Fitting a nanobody to the loops of a pentapeptide repeat protein

The site on this Actinomycetes pentapeptide repeat protein posed a problem of mixed chemistry. Its loops put aspartates beside arginines, with small residues, hydrophobic side chains and a histidine nearby, so a charge that suited one neighbor could repel the next.

Target sequence: MTARNRLIALRNHATVTAEDFSGQDLTSIRTHTRFDRCTFAGADLRQATLDRCSFKMCDLSGANLRGASLRGVSLAGCDLRGADLRDTDLTGAHLGRVNTGIPPHGLTDVTGAMFDEAVLRDVRAEDVVGWPF

Starting nanobody: QVQLAETGGGLVQPGGARTLSCAASESDFSKYNMGWYRQAPGKPRELVAEIKAGGYTLYGDSLKGRFTISRDNAANTVNLQMNNLAPEDTALYYCNALRYTYDGILHYWGQGTQVTVSS

Backbone model:
Amino acid sequence: MTARNRLIALRNHATVTAEDFSGQDLTSIRTHTRFDRCTFAGADLRQATLDRCSFKMCDLSGANLRGASLRGVSLAGCDLRGADLRDTDLTGAHLGRVNTGIPPHGLTDVTGAMFDEAVLRDVRAEDVVGWPF
Amino acid sequence: QVQLAETGGGLVQPGGARTLSCAASESDFSKYNMGWYRQAPGKPRELVAEIKAGGYTLYGDSLKGRFTISRDNAANTVNLQMNNLAPEDTALYYCNALRYTYDGILHYWGQGTQVTVSS
């Protein structure tokens, strides 16, 4: 079963832990899932609908999210270095930290991510490494 | 437990090239994100390059085009090709391995190999 088909088959609010989606073609998928310690490194998520998904301690480095809907998403403790977030809707997104008790552990890192034309209304981005705004 | 062994360091002339290699003692090598970091005396350790389990690569900001990371999953190795070396590249170069698992995050470092670019 393809990675796309596995994600599409999940019921809303399913939790996926330690799964590898790196490099996969996930363009235009629609899901409402909690991801914990998953990797999407270099995955193609263009035009995906990921509203209110939760990404906890996930690797999204170099992921292509251009044009994705990410309304109300949680990106806690995620690696977003080099991710393409151009033309995204991040309204109400929370790019928080995972409390590990030992800073700087669990910080979301957006160093080198692209945000051109992203909608950033009501984004919460405290303690985000590389936050350009 | 993953053991990481760096090789390929040494003295090199300015403008020269060098390939560093890191061998890993791990049967699940293909599932690890692999990286090279460096530390010059008196400076913090900095990212040189990473290659993710799925093949995506990242490079440190000041290294554009001069360094190339690659991996050979059959040989359990990750390599760093360094070109056009300058005295500023003198540092101890470390290999690392990182993997997200159901039970946590596994993170291992090698002992490092010294690269010295003569002035």

All structures and outcomes here were model predictions, and none was tested experimentally. Numbering runs sequentially along each chain, without an antibody scheme.

The first mutant combined Y102A and I105V in CDR3. Y102 had packed against target T17 and hydrogen-bonded through its backbone to target R37, while I105 grazed target M57. The pair was predicted to reduce binding. No reliable pose emerged; losing the aromatic ring may have mattered, but the mutations were not separated.

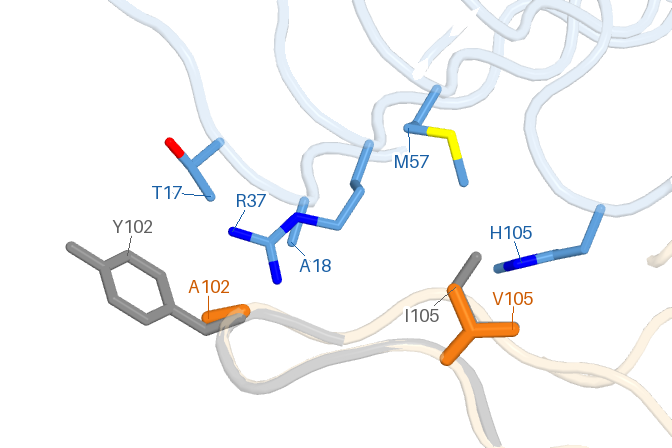
Y102A and I105V near target T17, R37 and M57, with old side chains gray, new ones orange and target residues blue. Only one of the repeated predictions is pictured each time, with dashes for its possible hydrogen bonds; some don't hold up in repeat predictions, and the text doesn't count them.

Next came Y56F and H107S, also on the starting design. Y56, in CDR2, had lain against target A41, G42, S61 and G62; H107, in CDR3, had no stable partner. Affinity was predicted to stay about level. F56 still covered target S61 and G62, suggesting that the hydroxyl was dispensable, and S107 found no partner either.

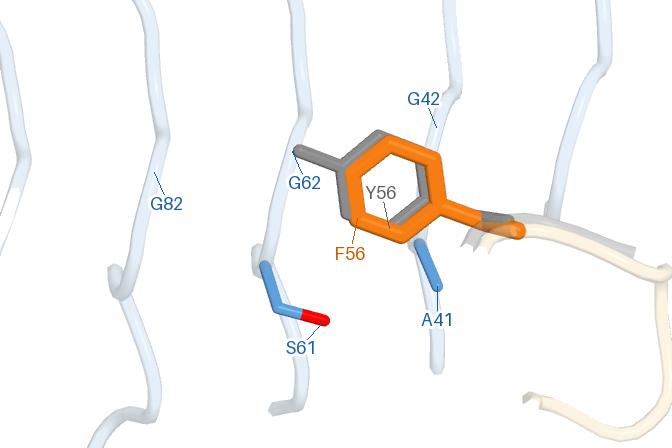
Y56F beside target A41, G42, S61 and G62.

T57K in CDR2 and H107D in CDR3 both replaced residues without steady target contacts. Binding was expected to increase greatly, and this mutant became the current lead. D107 hydrogen-bonded to target H105, which also gained packing from binder L98 and a hydrogen bond from binder Y100, while binder I105 met target T100. CDR3 seemed to have settled around the histidine, although K57, still without a partner, could have contributed indirectly.

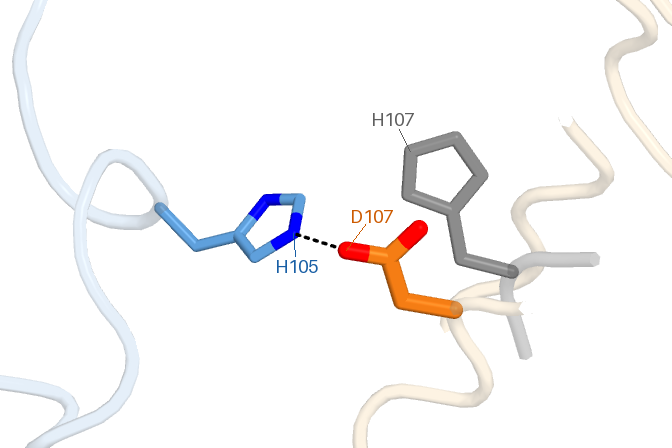
H107D beside target H105.

E50W replaced a CDR2 glutamate that formed a salt bridge with target R81 but sat near the like charge of target D79. It made predicted binding much weaker, with no dependable pose. Any relief from repulsion was probably outweighed by losing the bridge and adding a bulky indole.

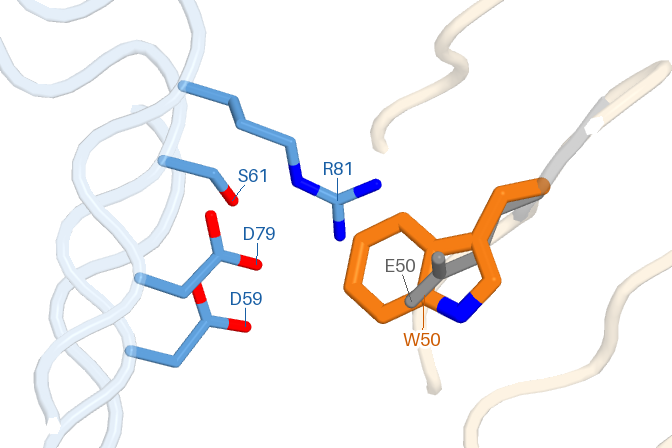
E50W, overlaid on the earlier design's pose, near target D79 and R81.

G54K and D107W changed a CDR2 glycine that brushed target S22 and the aspartate bonded to target H105. Together they sharply reduced predicted binding. The model could not place this mutant with confidence; crowding at 54 and the lost hydrogen bond were both plausible causes.

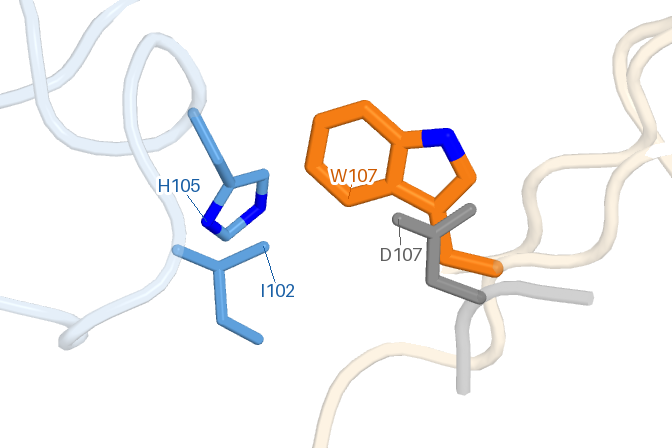
D107W near target I102 and H105.

G54S then altered that glycine near target S22 alone. Here the computed affinity fell steeply. S54 lightly touched target S22 and A41, and binder I105 lost its packing on target I102. Such small contact changes hardly explained the drop; perhaps the loop needed a backbone conformation that glycine adopts most easily.

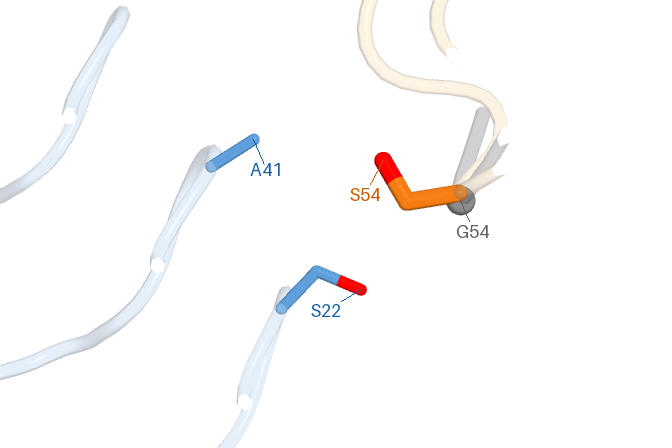
G54S near target S22 and A41.

Y56V and L98N replaced the ring resting on target S61 and G62 and the CDR3 leucine resting on target H105. Compared with the current lead, they were predicted to reduce affinity greatly. No convincing pose was found. Valine lacks a flat face and asparagine is polar, so either could have undermined packing.

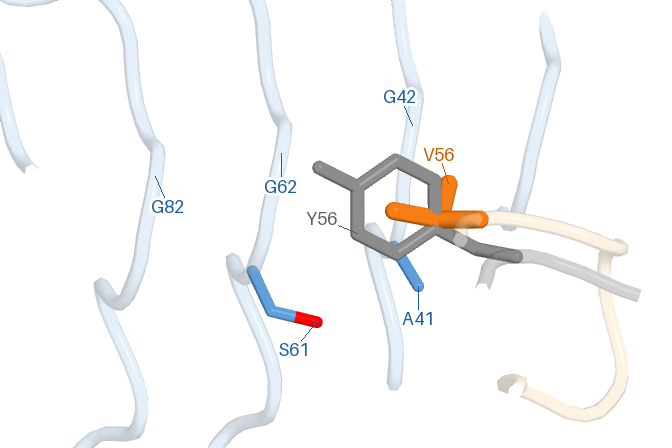
Y56V near target S61 and G62.

The next mutant carried L58Y and I105L. L58, in CDR2, had packed against target R81, and I105 against target T100, I102 and H105. Binding was expected to decrease markedly, and the pose became uncertain. The larger ring or leucine's different branching may have fitted poorly.

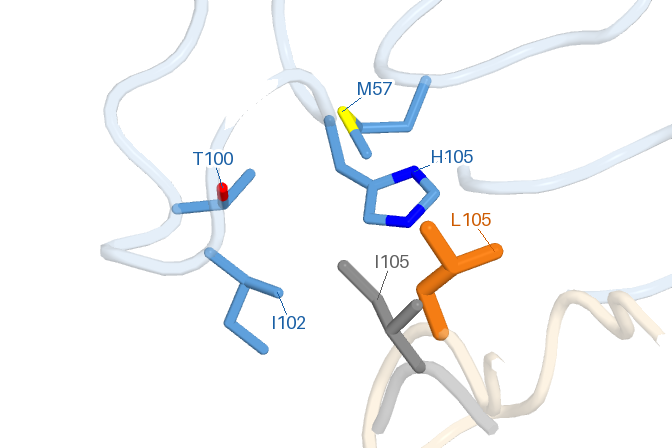
I105L, overlaid on the earlier design's pose, near target T100, I102 and H105.

Y100N and I105T were both in CDR3. Y100 had packed on target R37 and M57 and hydrogen-bonded to target H105, while I105 occupied the patch around target I102. Modelled binding became far weaker, with no trustworthy pose. Both mutations traded nonpolar surface for smaller polar groups, a likely cost.

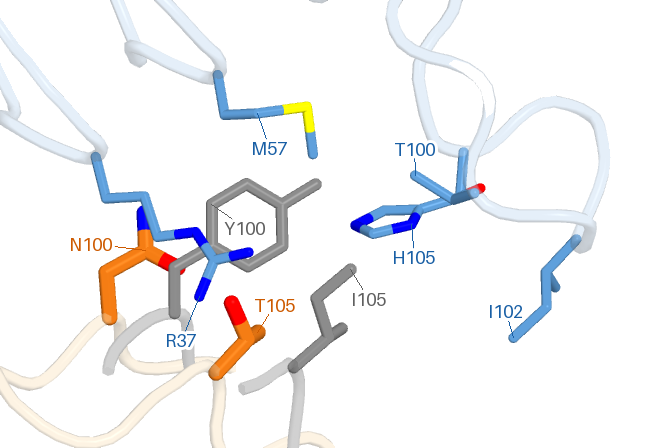
Y100N and I105T near target R37, M57, T100, I102 and H105.

I105V alone shortened the side chain lying against target T100, I102 and H105. It boosted predicted binding and was carried forward. V105 kept those partners and binder Y100 gained packing on target H105, although binder T101 lost its backbone hydrogen bond to target R37 and binder Y102 let go of target T17. A smaller, still nonpolar side chain may have let CDR3 sit closer to the histidine. The first mutant had included this mutation too, but with Y102A and on a different background.

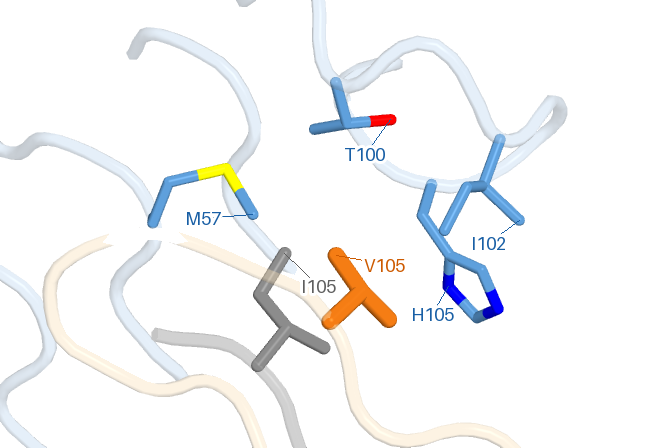
I105V beside target T100, I102 and H105.

L98Y and Y102F changed the leucine on target H105 and a tyrosine that now only skimmed target R37. Predicted affinity rose substantially, making this the current lead. Y98 packed on target H105, F102 remained peripheral, and binder L58 added contact with target S61. An aromatic ring could suit the imidazole better than leucine did, but neither mutation was tested alone.

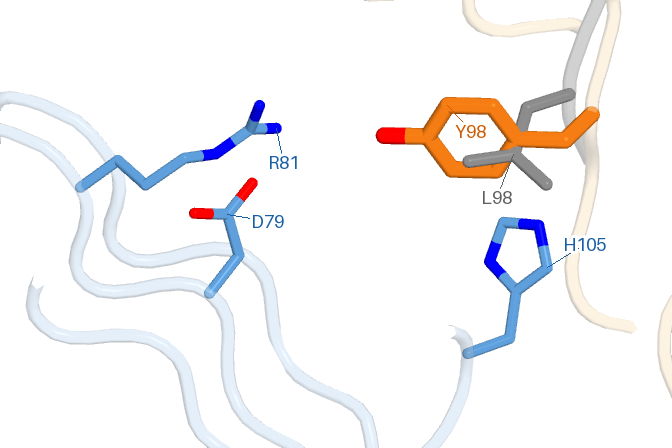
L98Y near target D79, R81 and H105.

K52R and Y56F followed in CDR2. K52 had formed salt bridges with target D59 and D79, close to the positive target R81, and Y56 had covered target A41, G42, S61 and G62. The pair was predicted to reduce affinity severely and gave no reliable pose. Arginine kept the charge, but its broader tip may have fitted badly so near target R81.

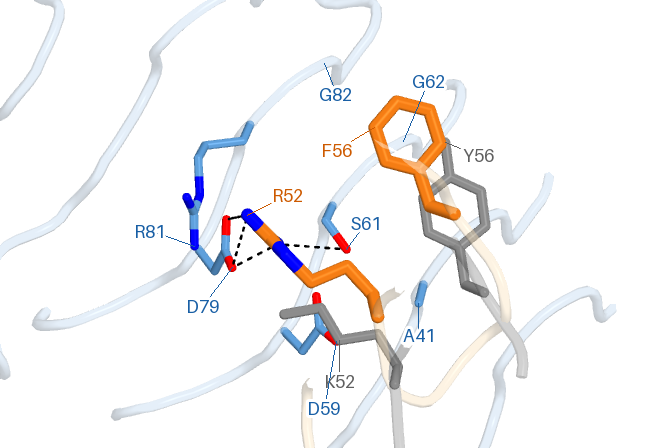
K52R and Y56F near target D59, S61, G62, D79 and R81.

Y100H replaced the tyrosine that spanned target R37, M57 and H105 and hydrogen-bonded to the last. Binding was expected to decrease sharply. H100 retained target R37 and M57 but lost the histidine, and binder V105 lost target I102. The shorter side chain apparently could not reach across.

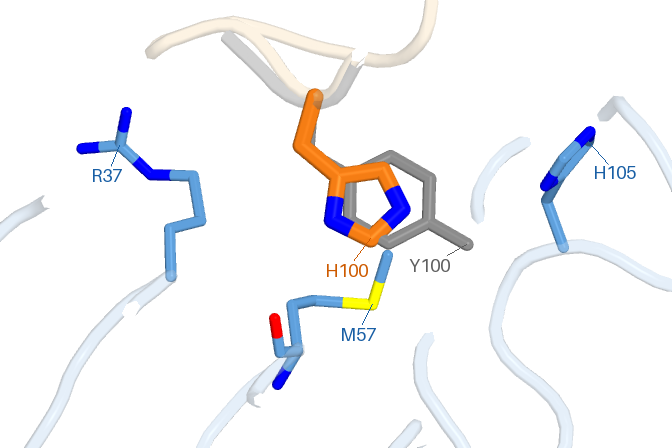
Y100H near target R37, M57 and H105.

Y56F alone removed the hydroxyl from the ring covering target A41, G42, S61 and G62. It made little difference to predicted binding and was not kept. F56 held the same contacts, which suggested that the ring did the work and pointed to K52R as the cause of that pair's decline.

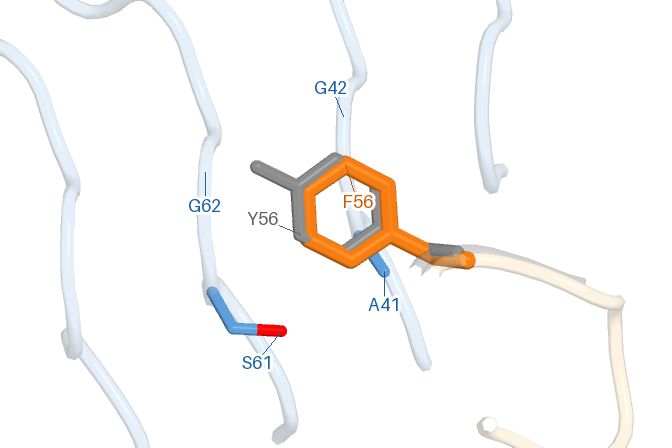
Y56F against target A41, G42, S61 and G62.

Y56I and F102L replaced that same ring and the phenylalanine grazing target R37. They greatly reduced predicted binding. I56 kept only target A41, while L102 brushed target T17, A18 and R37, and binder T101 regained its backbone bond to target R37. Lost coverage at 56 seemed the likelier cause, though it was not isolated.

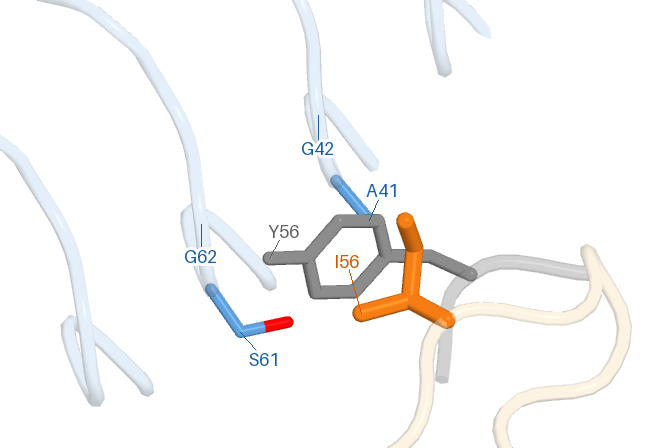
Y56I near target A41, G42, S61 and G62.

The best design overall carried T57K, L98Y, Y102F, I105V and H107D. It had a confidently modelled interface and was predicted to bind far better than the start.

Final nanobody: QVQLAETGGGLVQPGGARTLSCAASESDFSKYNMGWYRQAPGKPRELVAEIKAGGYKLYGDSLKGRFTISRDNAANTVNLQMNNLAPEDTALYYCNAYRYTFDGVLDYWGQGTQVTVSS

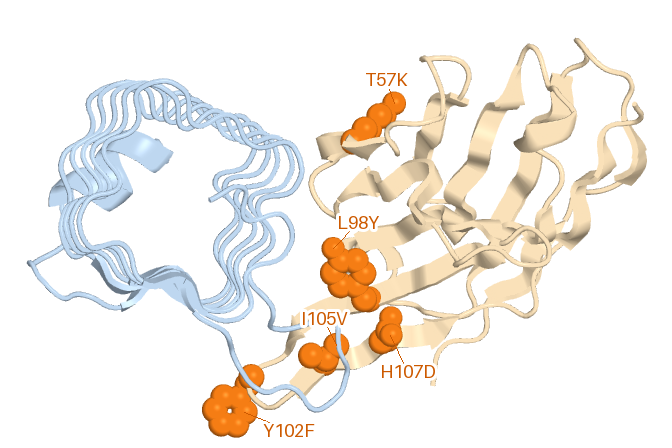
The final complex, with the target pale blue, the binder pale orange and the mutated side chains as orange spheres.

For this target, the predictions favored a CDR3 gathered around target H105: tyrosine at 100 for reach and hydrogen bonding, compact valine at 105, and, with less direct evidence, Y98 and D107, which ended up packed against target I102 and H105. In CDR2 they favored E50 facing target R81, K52 bridging target D59 and D79, glycine at 54, and tyrosine or phenylalanine at 56 over the target's small residues, with L58 retained against target S61 and R81. They argued against tryptophan at 50, arginine at 52, even a small side chain at 54 and histidine at 100, and, from paired mutations only, against aliphatic residues at 56 or small polar ones at 98 and 105.